# Side-chain requirements for a nanobody against a PemK/MazF family toxin

A surface that mixes charged and nonpolar groups sets a binder conflicting tasks: it must shield hydrocarbon from water without stranding charges that water previously satisfied. The site examined here posed this problem, with arginine and aspartate on its strands and leucine, tyrosine and tryptophan nearby. It belonged to a type II toxin-antitoxin system PemK/MazF family toxin from Chromatiaceae, possibly represented by a single domain. All structures and binding effects were predicted from computer-generated interfaces, and none was measured.

Target sequence: MFTGRPLPPLPPVVTEANWAAGFVHNCRQSLLLFGSNRSIPVPRRPVVEVRADGVRIVVLPCTSKTQSINLEFFELTPERIHWTRADAPRSYAFYRYETVPANALIGKKIGTMTHPARIDLMNWLKERY

Starting nanobody (VHH) sequence: EVQLVESGGGLVQPGGSLRLSCTASGMIGLVIIMGWYRQAPGNQRELAATIASNGYTEYADSVKGRFTISRDKNTVYLQMNSLKPEDTAVYYCHLQKYRIFGPSVHYWGQGTQVTVSS

Co-folded model of the target and the binder:
Amino acid sequence: MFTGRPLPPLPPVVTEANWAAGFVHNCRQSLLLFGSNRSIPVPRRPVVEVRADGVRIVVLPCTSKTQSINLEFFELTPERIHWTRADAPRSYAFYRYETVPANALIGKKIGTMTHPARIDLMNWLKERY
Amino acid sequence: EVQLVESGGGLVQPGGSLRLSCTASGMIGLVIIMGWYRQAPGNQRELAATIASNGYTEYADSVKGRFTISRDKNTVYLQMNSLKPEDTAVYYCHLQKYRIFGPSVHYWGQGTQVTVSS
């Protein structure tokens, strides 16, 4: 998880080991269900990395389509994420997680969630699961 | 609780084909990987093929091009073509159920014997 890399979680909201990563990478779209039915296909999609489980990574797929009134999406505002590129589009993480192999992640990370945002994400996910 | 019921094993000549099936029931979950592992006598259990809920498949190098994994709802199939004596093993259905919180849970079938022999 984001409190670090492989640290185990503590029982309160912030502490579960499966929440160690707050990184964002581009992921091969072919390995994701979210966005697979697009009429105009995209080759890659950003994902928020939640935790590793063996050789697979639990991720939340992201979209740049505005989701201002949709409770299924968590907005990655500038307070919540440090993007590696200044021109990163607005992004929203979908609550329905997926798993991908590590080699589905393309290149270097493109963003890192702040620690408070990782906590908010975990609380937000708890209300949906 | 997830239960896995396997079928389709048997004896076949080299070059032949078999189709294994495995049906999962119970509290299966939405984010799962199903697949087949195999274990020959004297060897460790090894992955043969997997299929994730999103349709992504993976194969061991030793079976690529000969085995095809597919899924229809909660049933997974392994089509095994061009079988060789080295494919002889007990084949175990496997389901890995992911959870947003906590480690994934693993379920195993009882195994079905595949024997490839002249």

Residues were numbered sequentially along each chain, without an antibody numbering scheme. A script chose the mutations, and each variant was built on and compared with the running best, initially the starting nanobody.

## CDR3 and the CDR2 flank

When tryptophan in place of Gly102 was modeled, the complex with the target was strongly destabilized. This CDR3 glycine had formed a backbone hydrogen bond with target Arg51, whereas the variant could not be placed reliably on the target. Exchanging the smallest residue for the largest demands room and restricts the backbone, and the loop, as it then stood, may not have accommodated it.

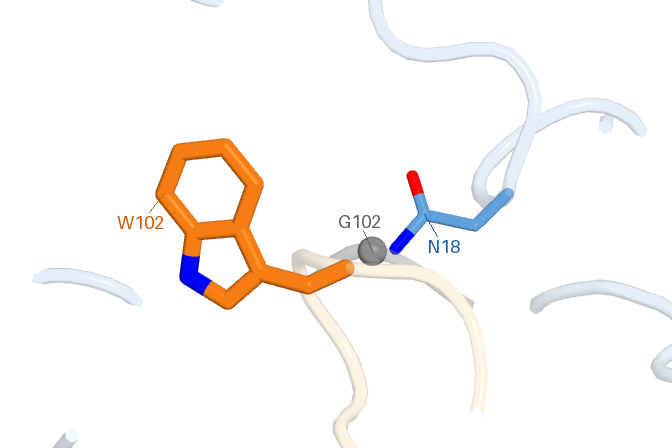
Tryptophan in place of Gly102, overlaid on the earlier pose near target Asn18, with the old side chain gray, the new one orange and target residues blue. Only one of the repeated predictions is pictured each time, with dashes for its possible hydrogen bonds; a bond that most other predictions lack is treated as absent in the text.

Valine in place of Thr50, when introduced into the running best, seemed highly unfavorable to predicted binding. This CDR2 threonine had made no persistent contact with the target, yet the variant had no dependable binding geometry, so the contacts did not explain the result. Valine has nearly the shape of threonine but lacks its hydroxyl, which might have mattered within the nanobody itself.

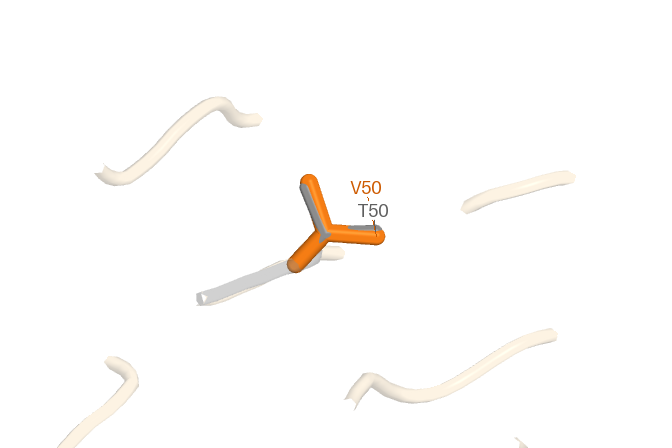
Valine in place of Thr50, overlaid on the earlier pose, with no target residue near enough to be drawn.

With lysine in place of Tyr56 and leucine in place of Ser104, the binder was expected to bind far worse. Tyr56, in CDR2, had rested against target Leu31, while Ser104, in CDR3, had hydrogen-bonded to target Asp53, including through the backbone. No trustworthy complex emerged. Lysine brought charge toward a nonpolar partner and leucine removed a hydroxyl beside a carboxylate, so either could have been responsible.

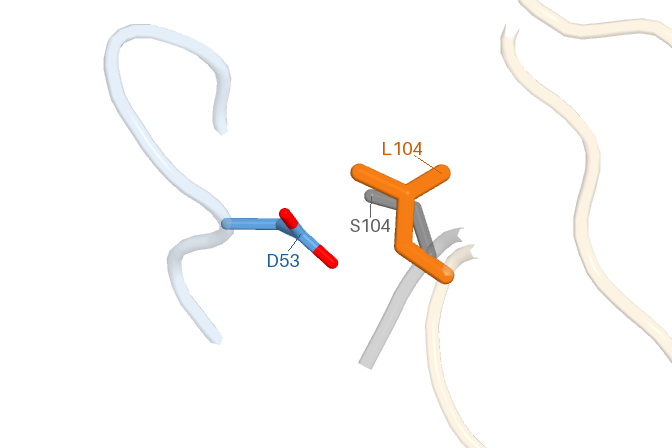
Leucine in place of Ser104, overlaid on the earlier pose beside target Asp53.

The next variant carried tyrosine in place of Val105, and its predicted affinity was neither appreciably raised nor lowered. Neither side chain at this CDR3 position engaged the target steadily, which probably explained the tolerance. The pose nevertheless shifted, and binder Ile100 lost its backbone hydrogen bond to target Tyr97. The starting nanobody remained the running best.

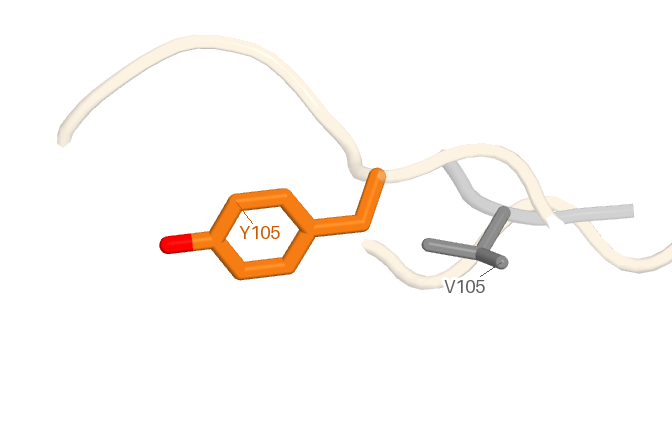
Tyrosine in place of Val105, with no target residue within drawing range.

## The target strands and the loops facing them

The variant with phenylalanine in place of Arg99 was predicted to bind more avidly than the running best. Both CDR3 residues formed the same backbone hydrogen bond with target Arg51, so no new contact accounted for the gain. Removing a positive charge near that arginine may have helped, as may the ring's effect on loop shape. Phe99 was carried forward.

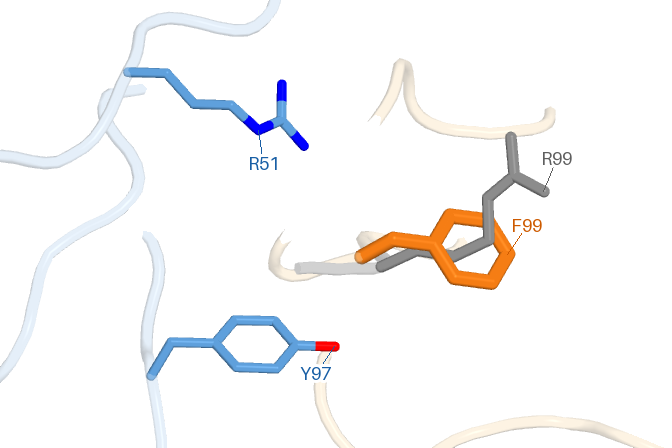
Phenylalanine in place of Arg99, with target Arg51 and Tyr97.

When aspartate in place of Ala52 and aspartate in place of Tyr98 were modeled together, the complex was severely destabilized. Ala52, in CDR2, had only grazed target Arg56. Tyr98, in CDR3, had lain against target Asp53, Arg56 and Thr99, with a backbone hydrogen bond to target Tyr97. The variant found no convincing position. Although aspartate could in principle pair with Arg56, the loss of the ring and the added charge near Asp53 were plausible costs; the two mutations could not be separated.

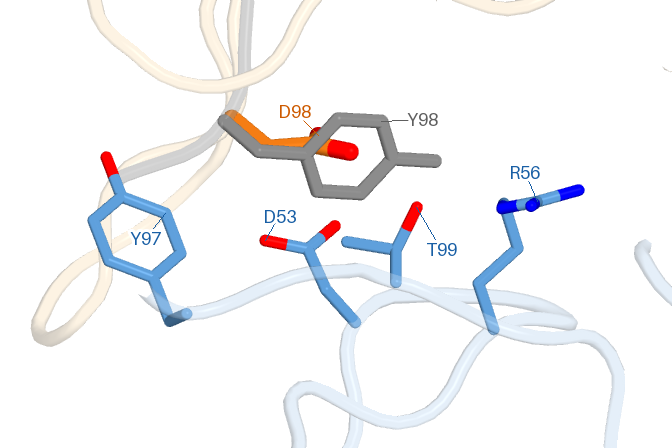
Aspartate in place of Tyr98, overlaid on the earlier pose among target Asp53, Arg56, Tyr97 and Thr99.

Aspartate in place of Ile100 appeared very unfavorable to binding in the prediction. This CDR3 isoleucine had nestled against target Tyr97, Leu125 and Tyr129, while making backbone hydrogen bonds with target Arg51 and Tyr97. The variant's placement was uncertain. A carboxylate among these largely nonpolar side chains would presumably give up its hydration with little compensation.

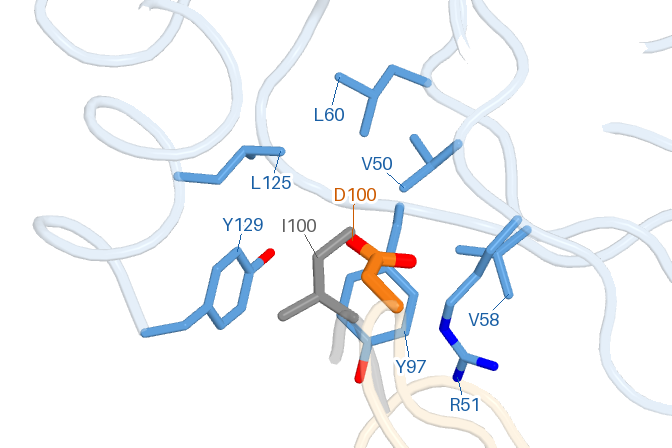
Aspartate in place of Ile100, overlaid on the earlier pose with target Val50, Arg51, Val58, Leu60, Tyr97, Leu125 and Tyr129.

If phenylalanine was introduced in place of Val31, the binder was expected to bind much worse. The CDR1 valine had fitted against target Tyr97 and Glu98, and no reliable arrangement was obtained with the ring. Since both residues are nonpolar, size or shape was the likelier difficulty.

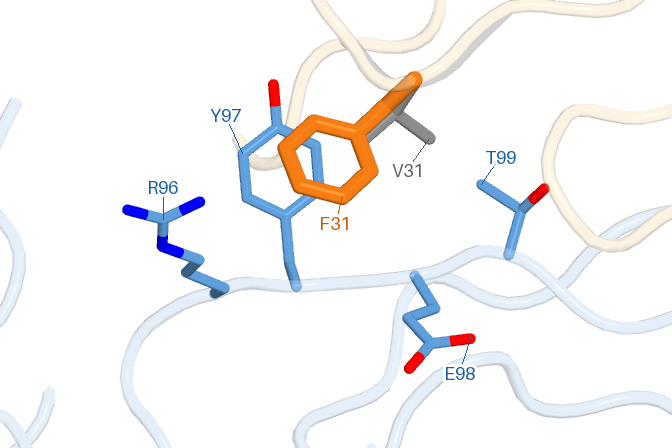
Phenylalanine in place of Val31, overlaid on the earlier pose beside target Arg96, Tyr97, Glu98 and Thr99.

Tyrosine in place of Pro103 was considered next, and it lowered the predicted affinity sharply. This CDR3 proline had merely brushed target Arg51 and Asp53, yet the variant gave no well-defined complex. Such light contacts explained little; proline's constraint on the backbone may have helped to position its neighbors.

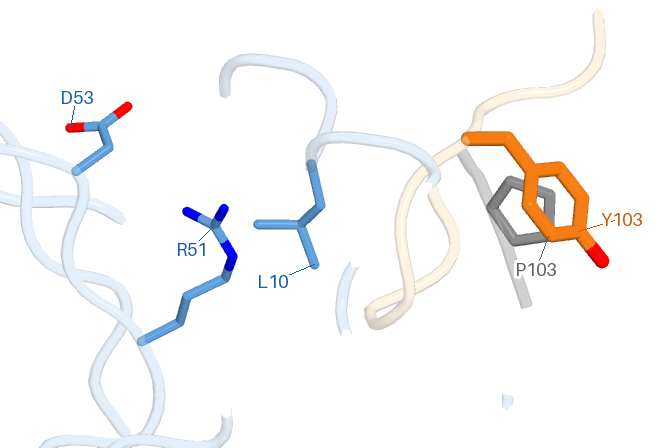
Tyrosine in place of Pro103, with target Leu10, Arg51 and Asp53.

The variant with isoleucine in place of Tyr98 was predicted to bind less avidly than the running best. Isoleucine preserved the backbone hydrogen bond to target Tyr97 and the contact with target Thr99, but no longer reached target Asp53 or Arg56. Elsewhere, binder Tyr56 met target Pro101 and binder Gln96 hydrogen-bonded to Asp53, evidently without making up the difference. A flat ring seemed to cover this surface better than a branched chain. Phe99 remained the only retained mutation.

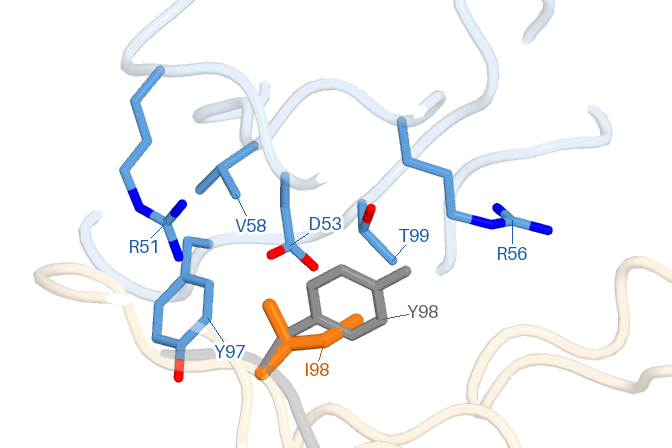
Isoleucine in place of Tyr98, with target Arg51, Asp53, Arg56, Val58, Tyr97 and Thr99.

## The proline-rich target loop and the CDR1 and CDR2 contacts

When phenylalanine in place of Tyr98 and tryptophan in place of Gly102 were modeled together, the complex was stabilized. Phe98 reproduced the tyrosine's contacts, suggesting that the hydroxyl was dispensable. Trp102 kept the backbone hydrogen bond to target Arg51 and laid its indole against target Pro11 and Val13. The pose shifted, bringing binder Val31 against target Thr99, binder Pro103 against Pro11, and binder Phe101 into a main-chain hydrogen bond with target Val14, while binder Ile100 lost its backbone bond to target Tyr97.

Both mutations were carried forward, and neither could be credited alone. The same tryptophan had been strongly disfavored in the starting nanobody, so its effect apparently depended on position 98, position 99 or both.

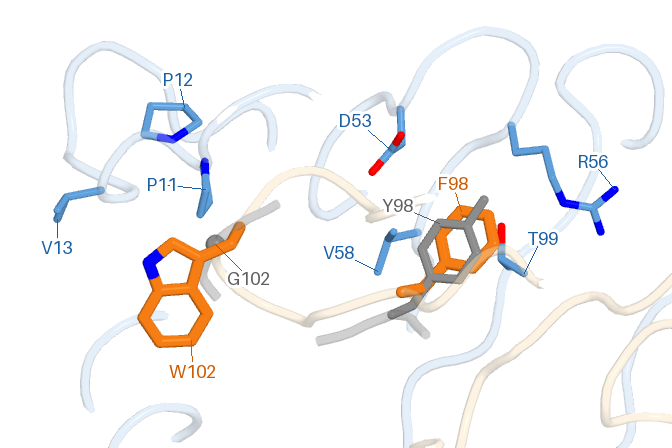
Phenylalanine in place of Tyr98 and tryptophan in place of Gly102, with target Pro11, Pro12, Val13, Asp53, Arg56, Val58 and Thr99.

Serine in place of Asn54, together with glutamine in place of Phe99, seemed largely inconsequential for predicted binding. In CDR2, serine retained asparagine's hydrogen bond to the backbone of target Leu31 and exchanged a contact with target Leu33 for one with Leu32. Gln99 kept the backbone bond to target Arg51, and binder Glu58 gained a salt bridge with target Arg56. Conserved hydrogen bonding may have explained the tolerance, although opposing effects could have cancelled. Neither mutation was retained.

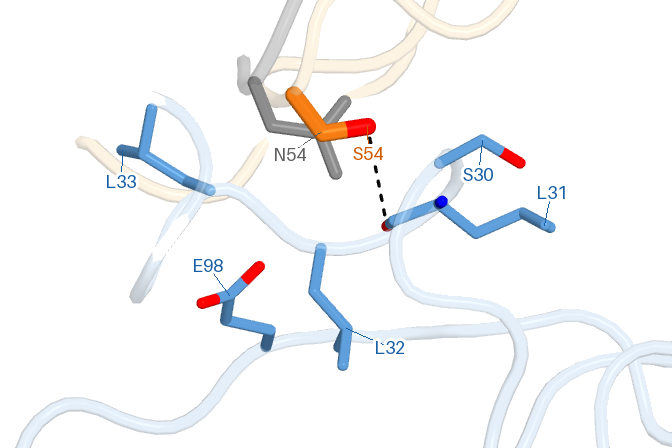
Serine in place of Asn54, with target Ser30, Leu31, Leu32, Leu33 and Glu98.

With valine in place of Ile33, the binder was expected to bind better. Both CDR1 side chains lay against target Arg56, so the contacts offered no explanation. Valine is shorter by a methylene group and may have fitted more easily beside the arginine. This variant became the running best.

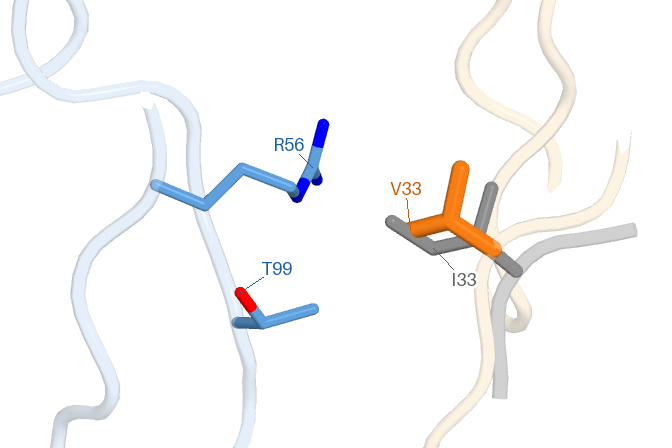
Valine in place of Ile33, with target Arg56 and Thr99.

## The rim and core of the interface

Tyrosine in place of Val105 was then examined in this new background, where it left the predicted affinity about the same. Valine had lacked a steady partner, and tyrosine just reached target Pro9 and Pro11, while binder Pro103 lost contact with target Pro11 and Pro12. The position again appeared peripheral, and valine was kept.

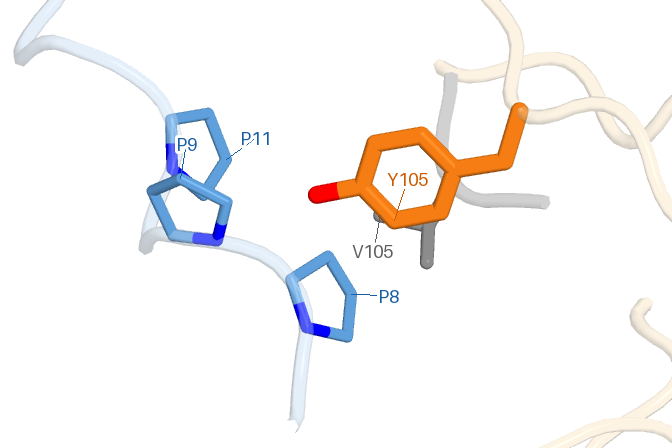
Tyrosine in place of Val105, with target Pro8, Pro9 and Pro11.

The variant with alanine in place of Val31 and asparagine in place of Ser104 was predicted to bind far less avidly than the running best. Valine had contacted target Tyr97, Glu98 and Thr99, whereas alanine reached only Tyr97. Asn104 hydrogen-bonded to target Arg51 and Asp53 but lacked serine's backbone bond to Asp53. Binder Phe98 exchanged Asp53 for target Val58, binder Ile100 lost target Val50, and binder Asn54 gained contact with target Leu31. The fit may have loosened through either mutation or both.

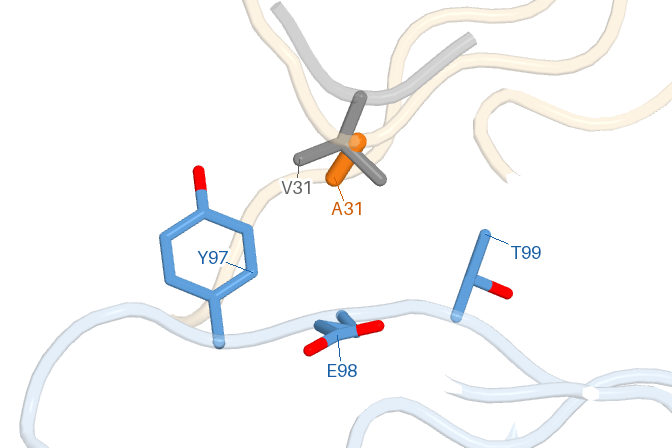
Alanine in place of Val31, with target Tyr97, Glu98 and Thr99.

When glycine in place of Phe99 was modeled, the complex was destabilized. By this stage, Phe99 only skimmed target Val58 and Tyr97. Glycine formed a backbone hydrogen bond with target Arg51, and binder Tyr56 gained contact with target Pro101, so the contacts did not readily explain the decline. Since glutamine had been tolerated here in a paired variant, excess loop flexibility was a more plausible cause than the loss of aromaticity.

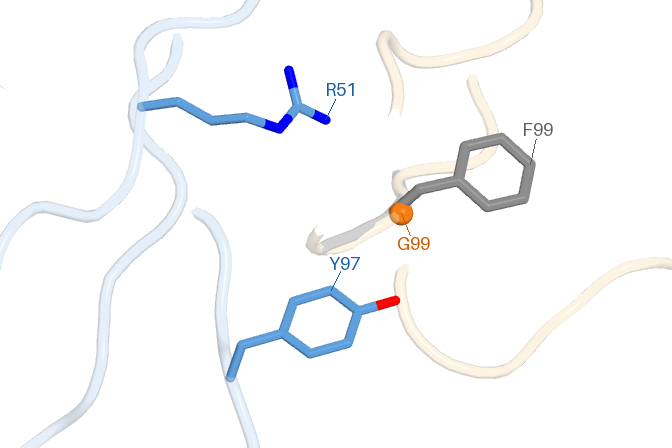
Glycine in place of Phe99, with target Arg51 and Tyr97.

Valine in place of Ile100 appeared to make little difference to predicted binding. The shorter side chain lost contact with target Val50 but still met target Tyr97, Leu125 and Tyr129. Given the earlier aspartate result, nonpolar character seemed more important than exact length. Isoleucine was retained.

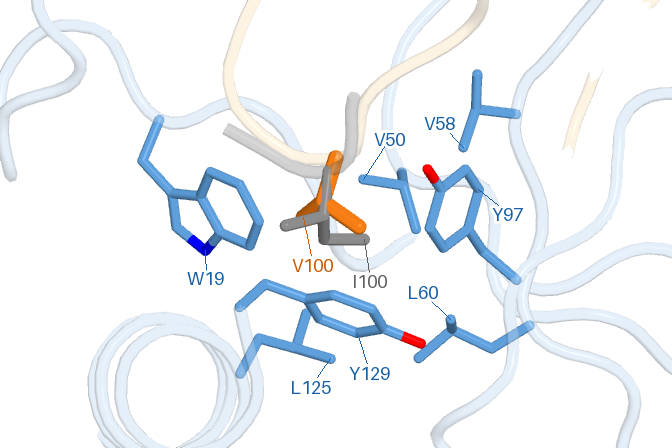
Valine in place of Ile100, with target Trp19, Val50, Val58, Leu60, Tyr97, Leu125 and Tyr129.

## The interface as a whole

The best design overall carried valine in place of Ile33, phenylalanine in place of both Tyr98 and Arg99, and tryptophan in place of Gly102. It was predicted to bind far better than the starting nanobody, through a confidently modeled interface.

Final nanobody sequence: EVQLVESGGGLVQPGGSLRLSCTASGMIGLVIVMGWYRQAPGNQRELAATIASNGYTEYADSVKGRFTISRDKNTVYLQMNSLKPEDTAVYYCHLQKFFIFWPSVHYWGQGTQVTVSS

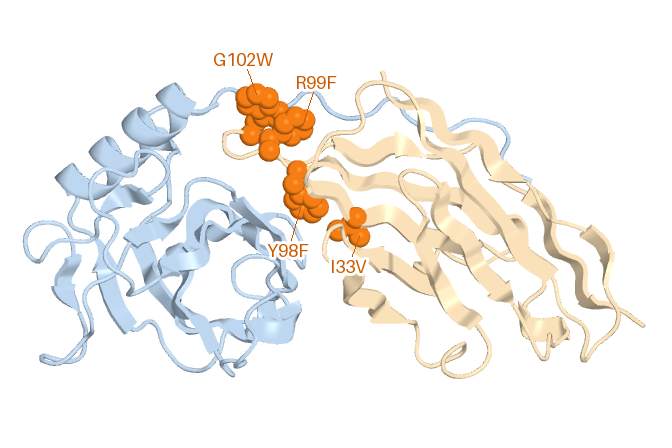
The final complex, with the target pale blue, the binder pale orange and the side chains that differ from the start as orange spheres.

The predictions favored an interface centered on CDR3. Binder position 98 preferred an aromatic ring across target Asp53, Arg56 and Thr99, and position 100 a branched nonpolar side chain against target Tyr97, Leu125 and Tyr129. Binder Phe101, never varied, covered target Trp19, Leu125 and Lys126. Binder Pro103 lay against target Pro11 and Pro12, and Ser104 supplied a small polar partner for Asp53, although it was replaced only in paired variants. Phenylalanine was favored over arginine or glycine at binder position 99, and tryptophan at 102 only alongside Phe98 and Phe99; neither Phe99 nor Trp102 was among the principal contacts of the final model.

Outside CDR3, the predictions favored compact valines at binder positions 31 and 33, against the target's Tyr97–Thr99 strand and Arg56 respectively. Binder Asn54 and Tyr56 provided a backbone-directed hydrogen bond and an aromatic contact at target Leu31. The predictions argued against charge at binder position 100, a bulky ring at 31 or 103, loss of the ring at 98, and removal of the Thr50 hydroxyl, even though that residue had no steady partner on the target.